Q: The target is phosphoglycolate phosphatase from Bacteroidota: MKTFILFDIDGTLLFSNKADSRCFASSYEVIFGQAFPTIDWTKFPEVTDHVIFRTAFYEHFKRHPSEEERETFEEHYLAALAQVRGENPSEFREVPGAAALWRRLEADDRYLTGVATGGWQRPAALKLAHVGIPPEPPFAGYANDKFSRRDILQEAIDLARAEYEVGHIVYVGDAVWDVTTTQAMNLPLIGVRHRGDHDKLLAMGVEKVVSDYLDVEGFLNAASVGRS

The starting nanobody is: QVQLVESGGGSVQAGGSLRLSCAASGYLDSDTDAAWFRQAPGKGDERVAVIDIFDDTANYADSVKGRFTISQDNAKNTVYLQMNSLKPEDTALYYCASKSEYYRGYPTINWGQGTQVTVSS

Structure prediction before any mutation:
């Protein structure tokens, strides 16, 4: 019986939002000739790159993008991310202890590790490789063809359950939408706020919020809470 | 929304020191830069120092390098500017700012109201 530790990527395993959002917005402008809109995504029921791209595109063109348009955009965005990583690698910052924790969990037969992200697969792989985590984990969920974070998390869970008996699942995330998604799914959440408002997540009912992964035993103790 | 409040300004003789504080009403997230700007009489705004909240990496304008130090105390939600070897040309309204990136959103900048620094010959 395995414990499946399922990680978000952005804000949870690494910080790259400054460069990432810049690359996303500039690539949108280059490919479609329109400035990427300023929208408060915290007010949306689903916050994934699939939803974000389609919403911005619809704002400008009053139709939905084709898969070819999405792929052309993703290719440019991925190339822009790769260029920033090569020229300014300090813009991709590991949450302290993330890679070491991942390796510790991989070496322990009690655990499975996976990722579930609101991002697309290829950009996610670049980010994981940068921090020293396997870029294509076997148990992963991505936003390539999914609107909801629930479906993204469920994809990773289904992959793990196809190979192992999973007795406990814990999601690790940093944002308000990680809280609302896991509450709706009745999944335990460990919050990660390296520098930020720990109290915001606690006020939403998250029982455990850590600042990083340097205290491995503390993390493992938190991951055991809510086993049934 | 984060509000920023500066303190520590005042009058000092040339060669003296002052320490400015910028207290934030909430946490500054890891994806935030904090900065000190100044506006001298009859001049435009100058960014004198910037700090990356994540790792304390700092950058300075050439006019203040070696004399000014930006720092933070994340537990107190406060950013500091230590100003040493002050010169009359450092006389200005000093104000802090924070720049945060919302996920897939336009960057948001918060500004303080400023604190006056006057350096006498």
């Amino acid at each position: 019986m395995k414990t499946f530790i399922l990680f978000d990527i952005d804000g949870t395993l690494l910080f790259s939002n400054k460069a990432d959002s810049r690359c996303f917005a500039s690539s949108y402008e280059v490919i479609f000739g329109q400035a990427f809109p300023t929208i408060d995504w915290t007010k949306f029921p689903e916050v994934t790159d699939h939803v974000i791209f389609r919403t911005a595109f619809y704002e400008h063109f009053k139709r939905h993008p084709s898969e070819e348009e999405r792929e052309t955009f993703e290719e440019h965005y991925l190339a822009a991310l790769a260029q920033v990583r090569g020229e300014n690698p300090s813009e991709f910052r590991e949450v302290p202890g993330a890679a070491a924790l991942w390796r510790r969990l991989e070496a322990d037969d009690r655990y499975l590790t996976g990722v579930a992200t609101g991002g697309w697969q290829r950009p996610a792989a670049l980010k994981l490789a940068h921090v020293g985590i396997p870029p294509e984990p076997p148990f992963a969920g991505y936003a390539n063809d999914k609107f909801s974070r629930r479906d993204i998390l469920q994809e990773a869970i289904d992959l793990a359950r196809a190979e192992y008996e999973v007795g406990h699942i814990v999601y690790v995330g940093d944002a308000v939408w990680d809280v609302t998604t896991t509450q709706a799914m009745n999944l335990p959440l460990i919050g990660v706020r390296h520098r930020g408002d720990h109290d915001k997540l606690l006020a939403m009912g998250v029982e455990k919020v850590v600042s990083d992964y340097l205290d491995v035993e503390g993390f493992l103790n938190a991951a055991s809470v809510g086993r049934s | 929304q984060v509000q920023l409040v500066e303190s520590g300004g005042g009058s000092v003789q040339a060669g003296g020191s002052l320490r400015l504080s910028c207290a934030a009403s909430g946490y500054l997230d890891s994806d935030t830069d904090a900065a000190w700007f100044r506006q001298a009489p009859g001049k435009g705004d100058e960014r004198v120092a910037v700090i990356d909240i994540f790792d304390d990496t700092a950058n300075y304008a050439d006019s203040v390098k070696g004399r000014f130090t930006i720092s933070q105390d994340n537990a107190k939600n406060t950013v500091y500017l230590q100003m040493n070897s002050l010169k009359p040309e450092d006389t200005a309204l000093y104000y802090c700012a924070s720049k945060s990136e919302y996920y897939r959103g336009y960057p948001t900048i918060n500004w303080g109201q400023g604190t006056q620094v006057t350096v006498s010959s």

A: All structures and binding outcomes here are computed predictions, not measurements.

Q: Numbering each chain sequentially, what do the binder swaps Y27L, I53V and Y103S do?

A: The modelled interface deteriorates sharply. In the parent sequence, Y27 in CDR1 rests against target G196 and D197, the backbone of I53 in CDR2 hydrogen-bonds to target R195, and Y103 in CDR3 bonds to target D49 and touches I52. Losing two aromatic rings may cost packing, but the mutant has no reliable pose, and no swap can be singled out.

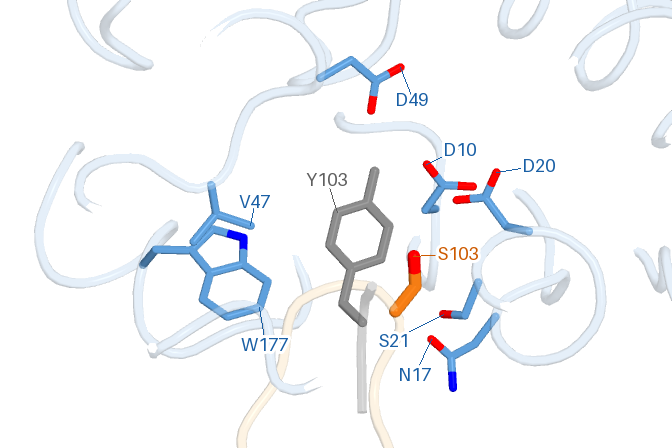
Y103S near target D20, D49 and W177, with the old side chain gray, the new one orange and target residues blue. The close-ups each come from a single predicted structure, whose polar contacts are dashed; the text follows the consensus of the predictions, so the two can differ.

Q: What about L28F in CDR1?

A: The predicted effect is neutral, so L28 stays. Leucine only grazes target R195, and phenylalanine only grazes R195 and G196, so the ring apparently finds little to grip.

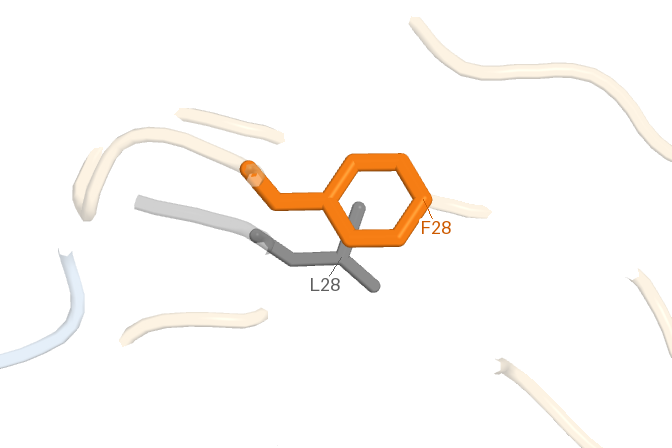
L28F, with no target residue close enough to draw.

Q: And S30L, D52Y and F54Q together?

A: This mutant ranks far lower and cannot be placed with confidence. In the parent sequence, S30 touches target F15 and hydrogen-bonds to the R195 backbone. In CDR2, D52 forms a salt bridge with target R93, while F54 lies against target F15, R93 and H194. The lost hydroxyl, charge or ring could each matter.

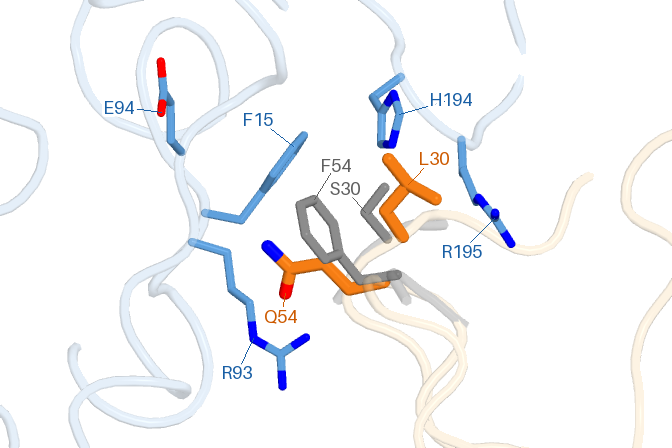
F54Q and S30L laid onto the earlier pose, near target F15, R93 and H194.

Q: How do T32W, D52Q and R104N fare?

A: They are expected to hurt badly, and no dependable pose emerges. Binder T32 hardly reaches target K18, but D52 pairs with target R93. R104 in CDR3 forms salt bridges with target D20 and D49, hydrogen-bonds to Y77 and packs against F24 and I52. A short, neutral asparagine probably cannot serve that acidic site, though its effect is not isolated.

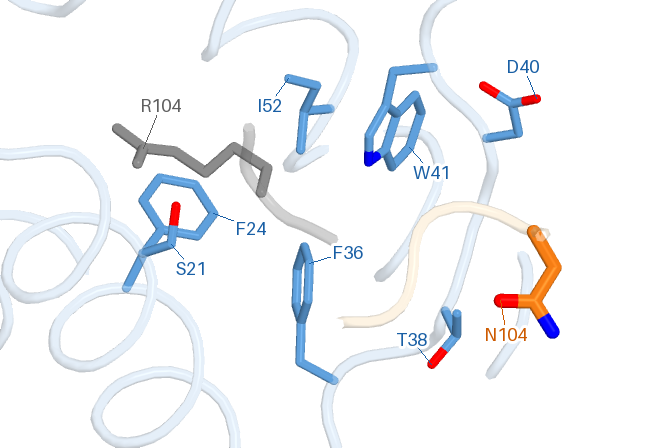
R104N laid onto the earlier pose, near target F24, W41 and I52.

Q: What does D31L do alone?

A: It underperforms heavily in silico. D31 in CDR1 merely brushes target F15, N17 and K18, and the mutant's placement is uncertain, so contacts do not explain the drop. Aspartate might support the loop's shape or suit the nearby lysine.

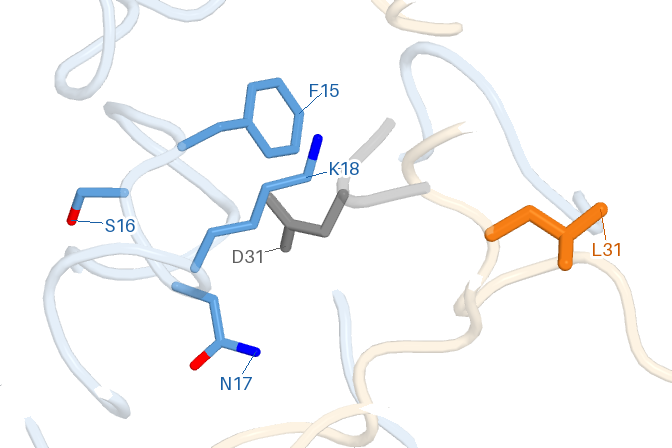
D31L laid onto the earlier pose, beside target F15, N17 and K18.

Q: What happens with S30G and Y102G?

A: The predicted effect is negative, with no trustworthy pose. Binder S30 loses the hydroxyl that bonds to target R195, and Y102 in CDR3 loses a ring that skims target N17 and S21. Glycines may also loosen both loops.

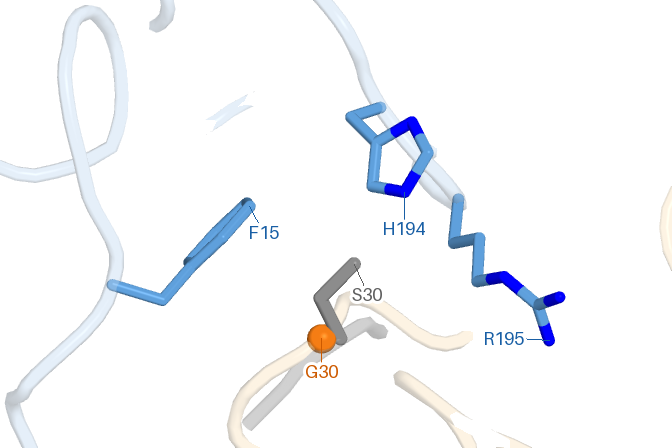
S30G near target F15, H194 and R195.

Q: And G105Y in CDR3?

A: The modelled interface improves, and this becomes the parent sequence. Glycine makes no lasting contact, whereas tyrosine lies against target I39 and D40, plausibly covering unused surface. Neighboring binder R104 also gains a hydrogen bond to target S21 and no longer sits close to the like charge of target K127.

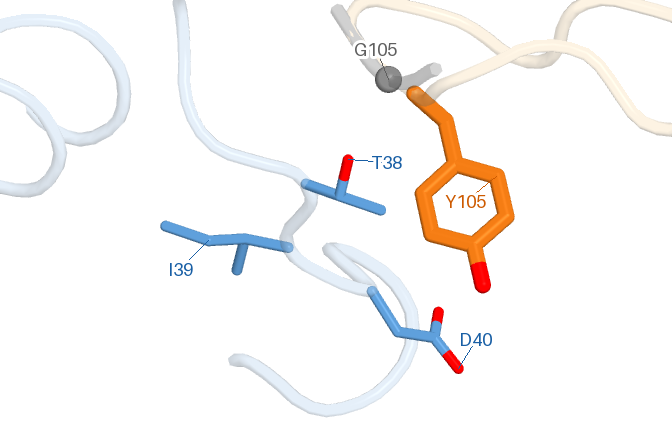
G105Y beside target T38, I39 and D40.

Q: What comes of D29Y, D52R and F54M?

A: The mutant ranks far below the new parent sequence and lacks a convincing pose. Binder D29 is marginal here, but D52 pairs with target K18 and R93, which would probably repel arginine. Methionine also removes the ring lying against target F15, R93 and H194.

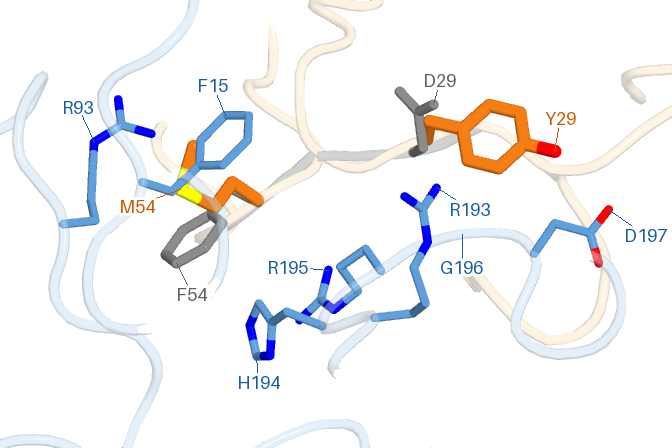
F54M and D29Y laid onto the earlier pose, near target F15, R93 and R193.

Q: How about K99T, E101W and T108E, all in CDR3?

A: The mutant outperforms in silico, and all three swaps carry forward. Binder positions 99 and 108 make no stable target contact before or after. W101 keeps the backbone hydrogen bond to target N17 and adds packing against N17 and K18. Binder Y102 gains contacts with target A175 and V176, while Y103 loses its bond to target D49. Tryptophan's broad ring is a plausible contributor, but is not tested alone.

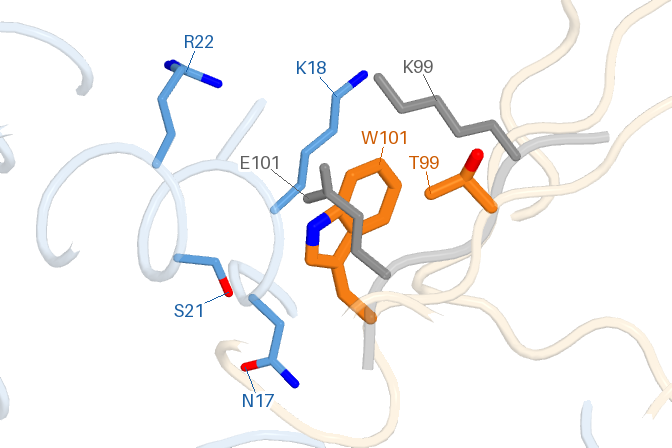
E101W and K99T near target N17, K18, S21 and R22.

Q: What do L28V and Y106Q do?

A: The modelled interface deteriorates greatly. Binder position 28 remains peripheral. Y106 in CDR3 lies along target T38 through T42, whereas glutamine offers just a hydrogen bond to the W41 backbone. Binder D56 also loses its salt bridge with target R195, and either loss could contribute.

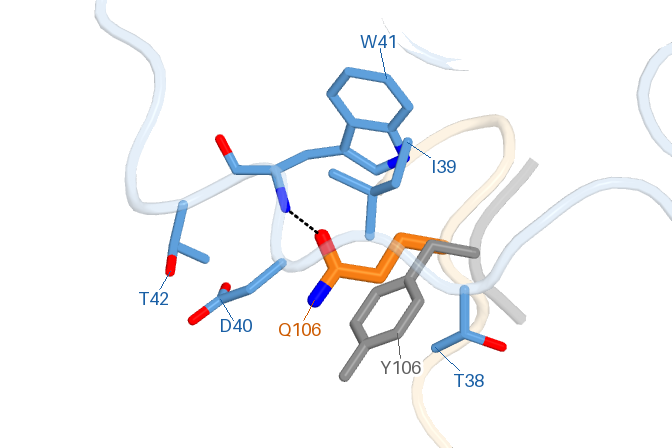
Y106Q beside target T38 through T42.

Q: And D29L, D56E and Y103L?

A: The predicted effect is strongly negative, leaving the pose unresolved. In the parent sequence, D29 only skims the target, D56 in CDR2 pairs with target R195, and Y103 now rests on target T42 and W177. Glutamate keeps the charge but changes the reach, and leucine lacks tyrosine's flat ring, so either may fit poorly.

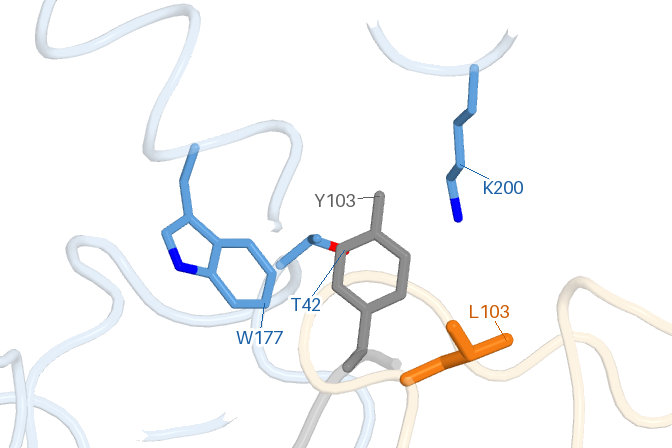
Y103L near target T42, W177 and K200.

Q: How do S30K and F54L compare?

A: They rank lower. Binder S30 and F54 both contact target F15 and H194, while their replacements pack only against R93. Binder D52 also trades target R93 for K18 as D31 takes over R93. Weaker coverage of target F15 may explain the decline.

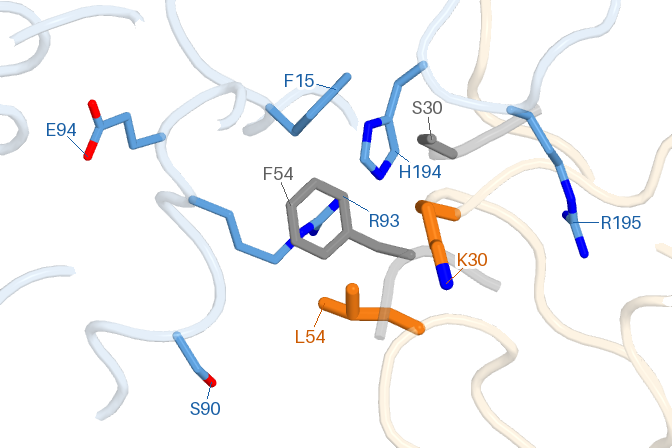
F54L and S30K near target F15, R93 and H194.

Q: What about S30Q with W101T?

A: This pair is expected to hurt severely, and its placement is unreliable. Glutamine may be too long where serine bonds to the backbone of target H194, and threonine offers much less surface than tryptophan to target N17 and K18.

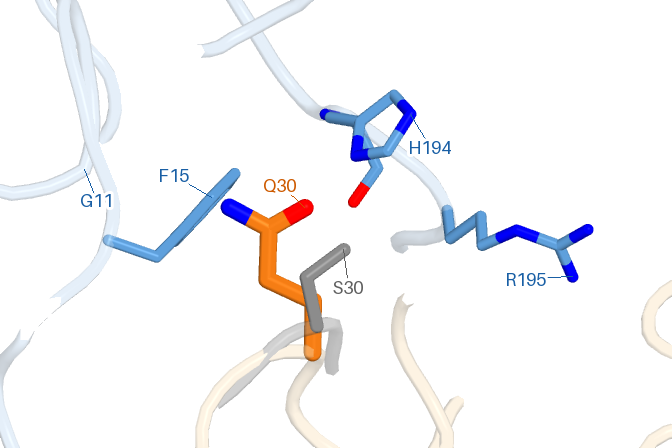
S30Q laid onto the earlier pose, near target F15, H194 and R195.

Q: And D29N with Y106P?

A: The mutant ranks higher and becomes the parent sequence. Binder position 29 stays marginal, and proline keeps only target T38 from tyrosine's contacts. Binder Y103 gains packing on target D10 and regains its bond to D49, and framework N74 meets target R195, while binder Y102 leaves target A175 through W177. Proline may set the loop's shape in a way glutamine cannot, though D29N could also contribute.

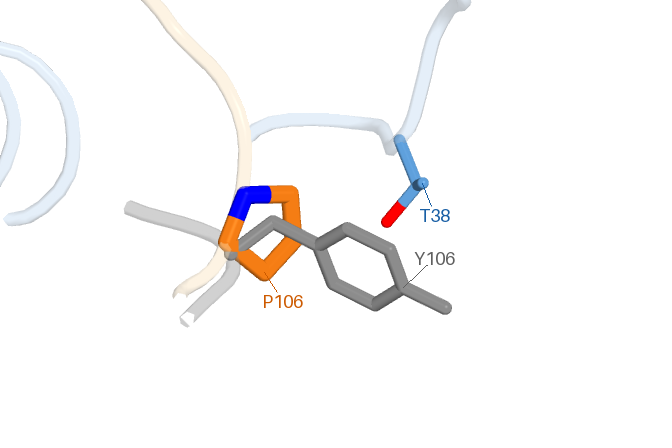
Y106P beside target T38, with the old binder laid onto the new pose.

Q: Which design is best overall?

A: The one carrying D29N, K99T, E101W, G105Y, Y106P and T108E ranks far higher than the start, with a moderately confident predicted interface: QVQLVESGGGSVQAGGSLRLSCAASGYLNSDTDAAWFRQAPGKGDERVAVIDIFDDTANYADSVKGRFTISQDNAKNTVYLQMNSLKPEDTALYYCASTSWYYRYPPEINWGQGTQVTVSS

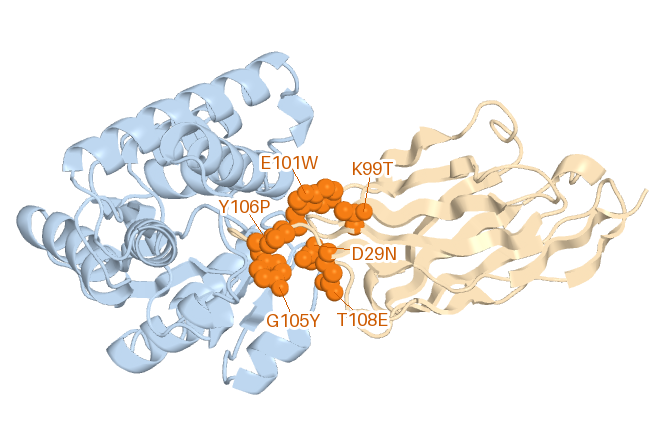
The final complex, with the target pale blue, the binder pale orange and side chains that differ from the start as orange spheres.

Q: What does this target want from a binder?

A: The predictions favor matched charges: binder acids D33, D52 and D56 facing target K18, R93 and R195, and binder R104 reaching target D20 and D49. They also favor aromatic packing, with binder F54 on target F15 and H194, W101 on target K18, Y103 on target D49 and I52, and Y105 on target T38 and I39. Of the gains, only that of G105Y is isolated.

They favor keeping the binder's small, polar S30 and its D31, while position 106 accepts tyrosine or, alongside N29, proline. They disfavor leucine at 31 and, on the evidence of combined swaps only, glutamine at 106, losing the native charge at 52 or 104, and removing the rings at 54, 101 or 103.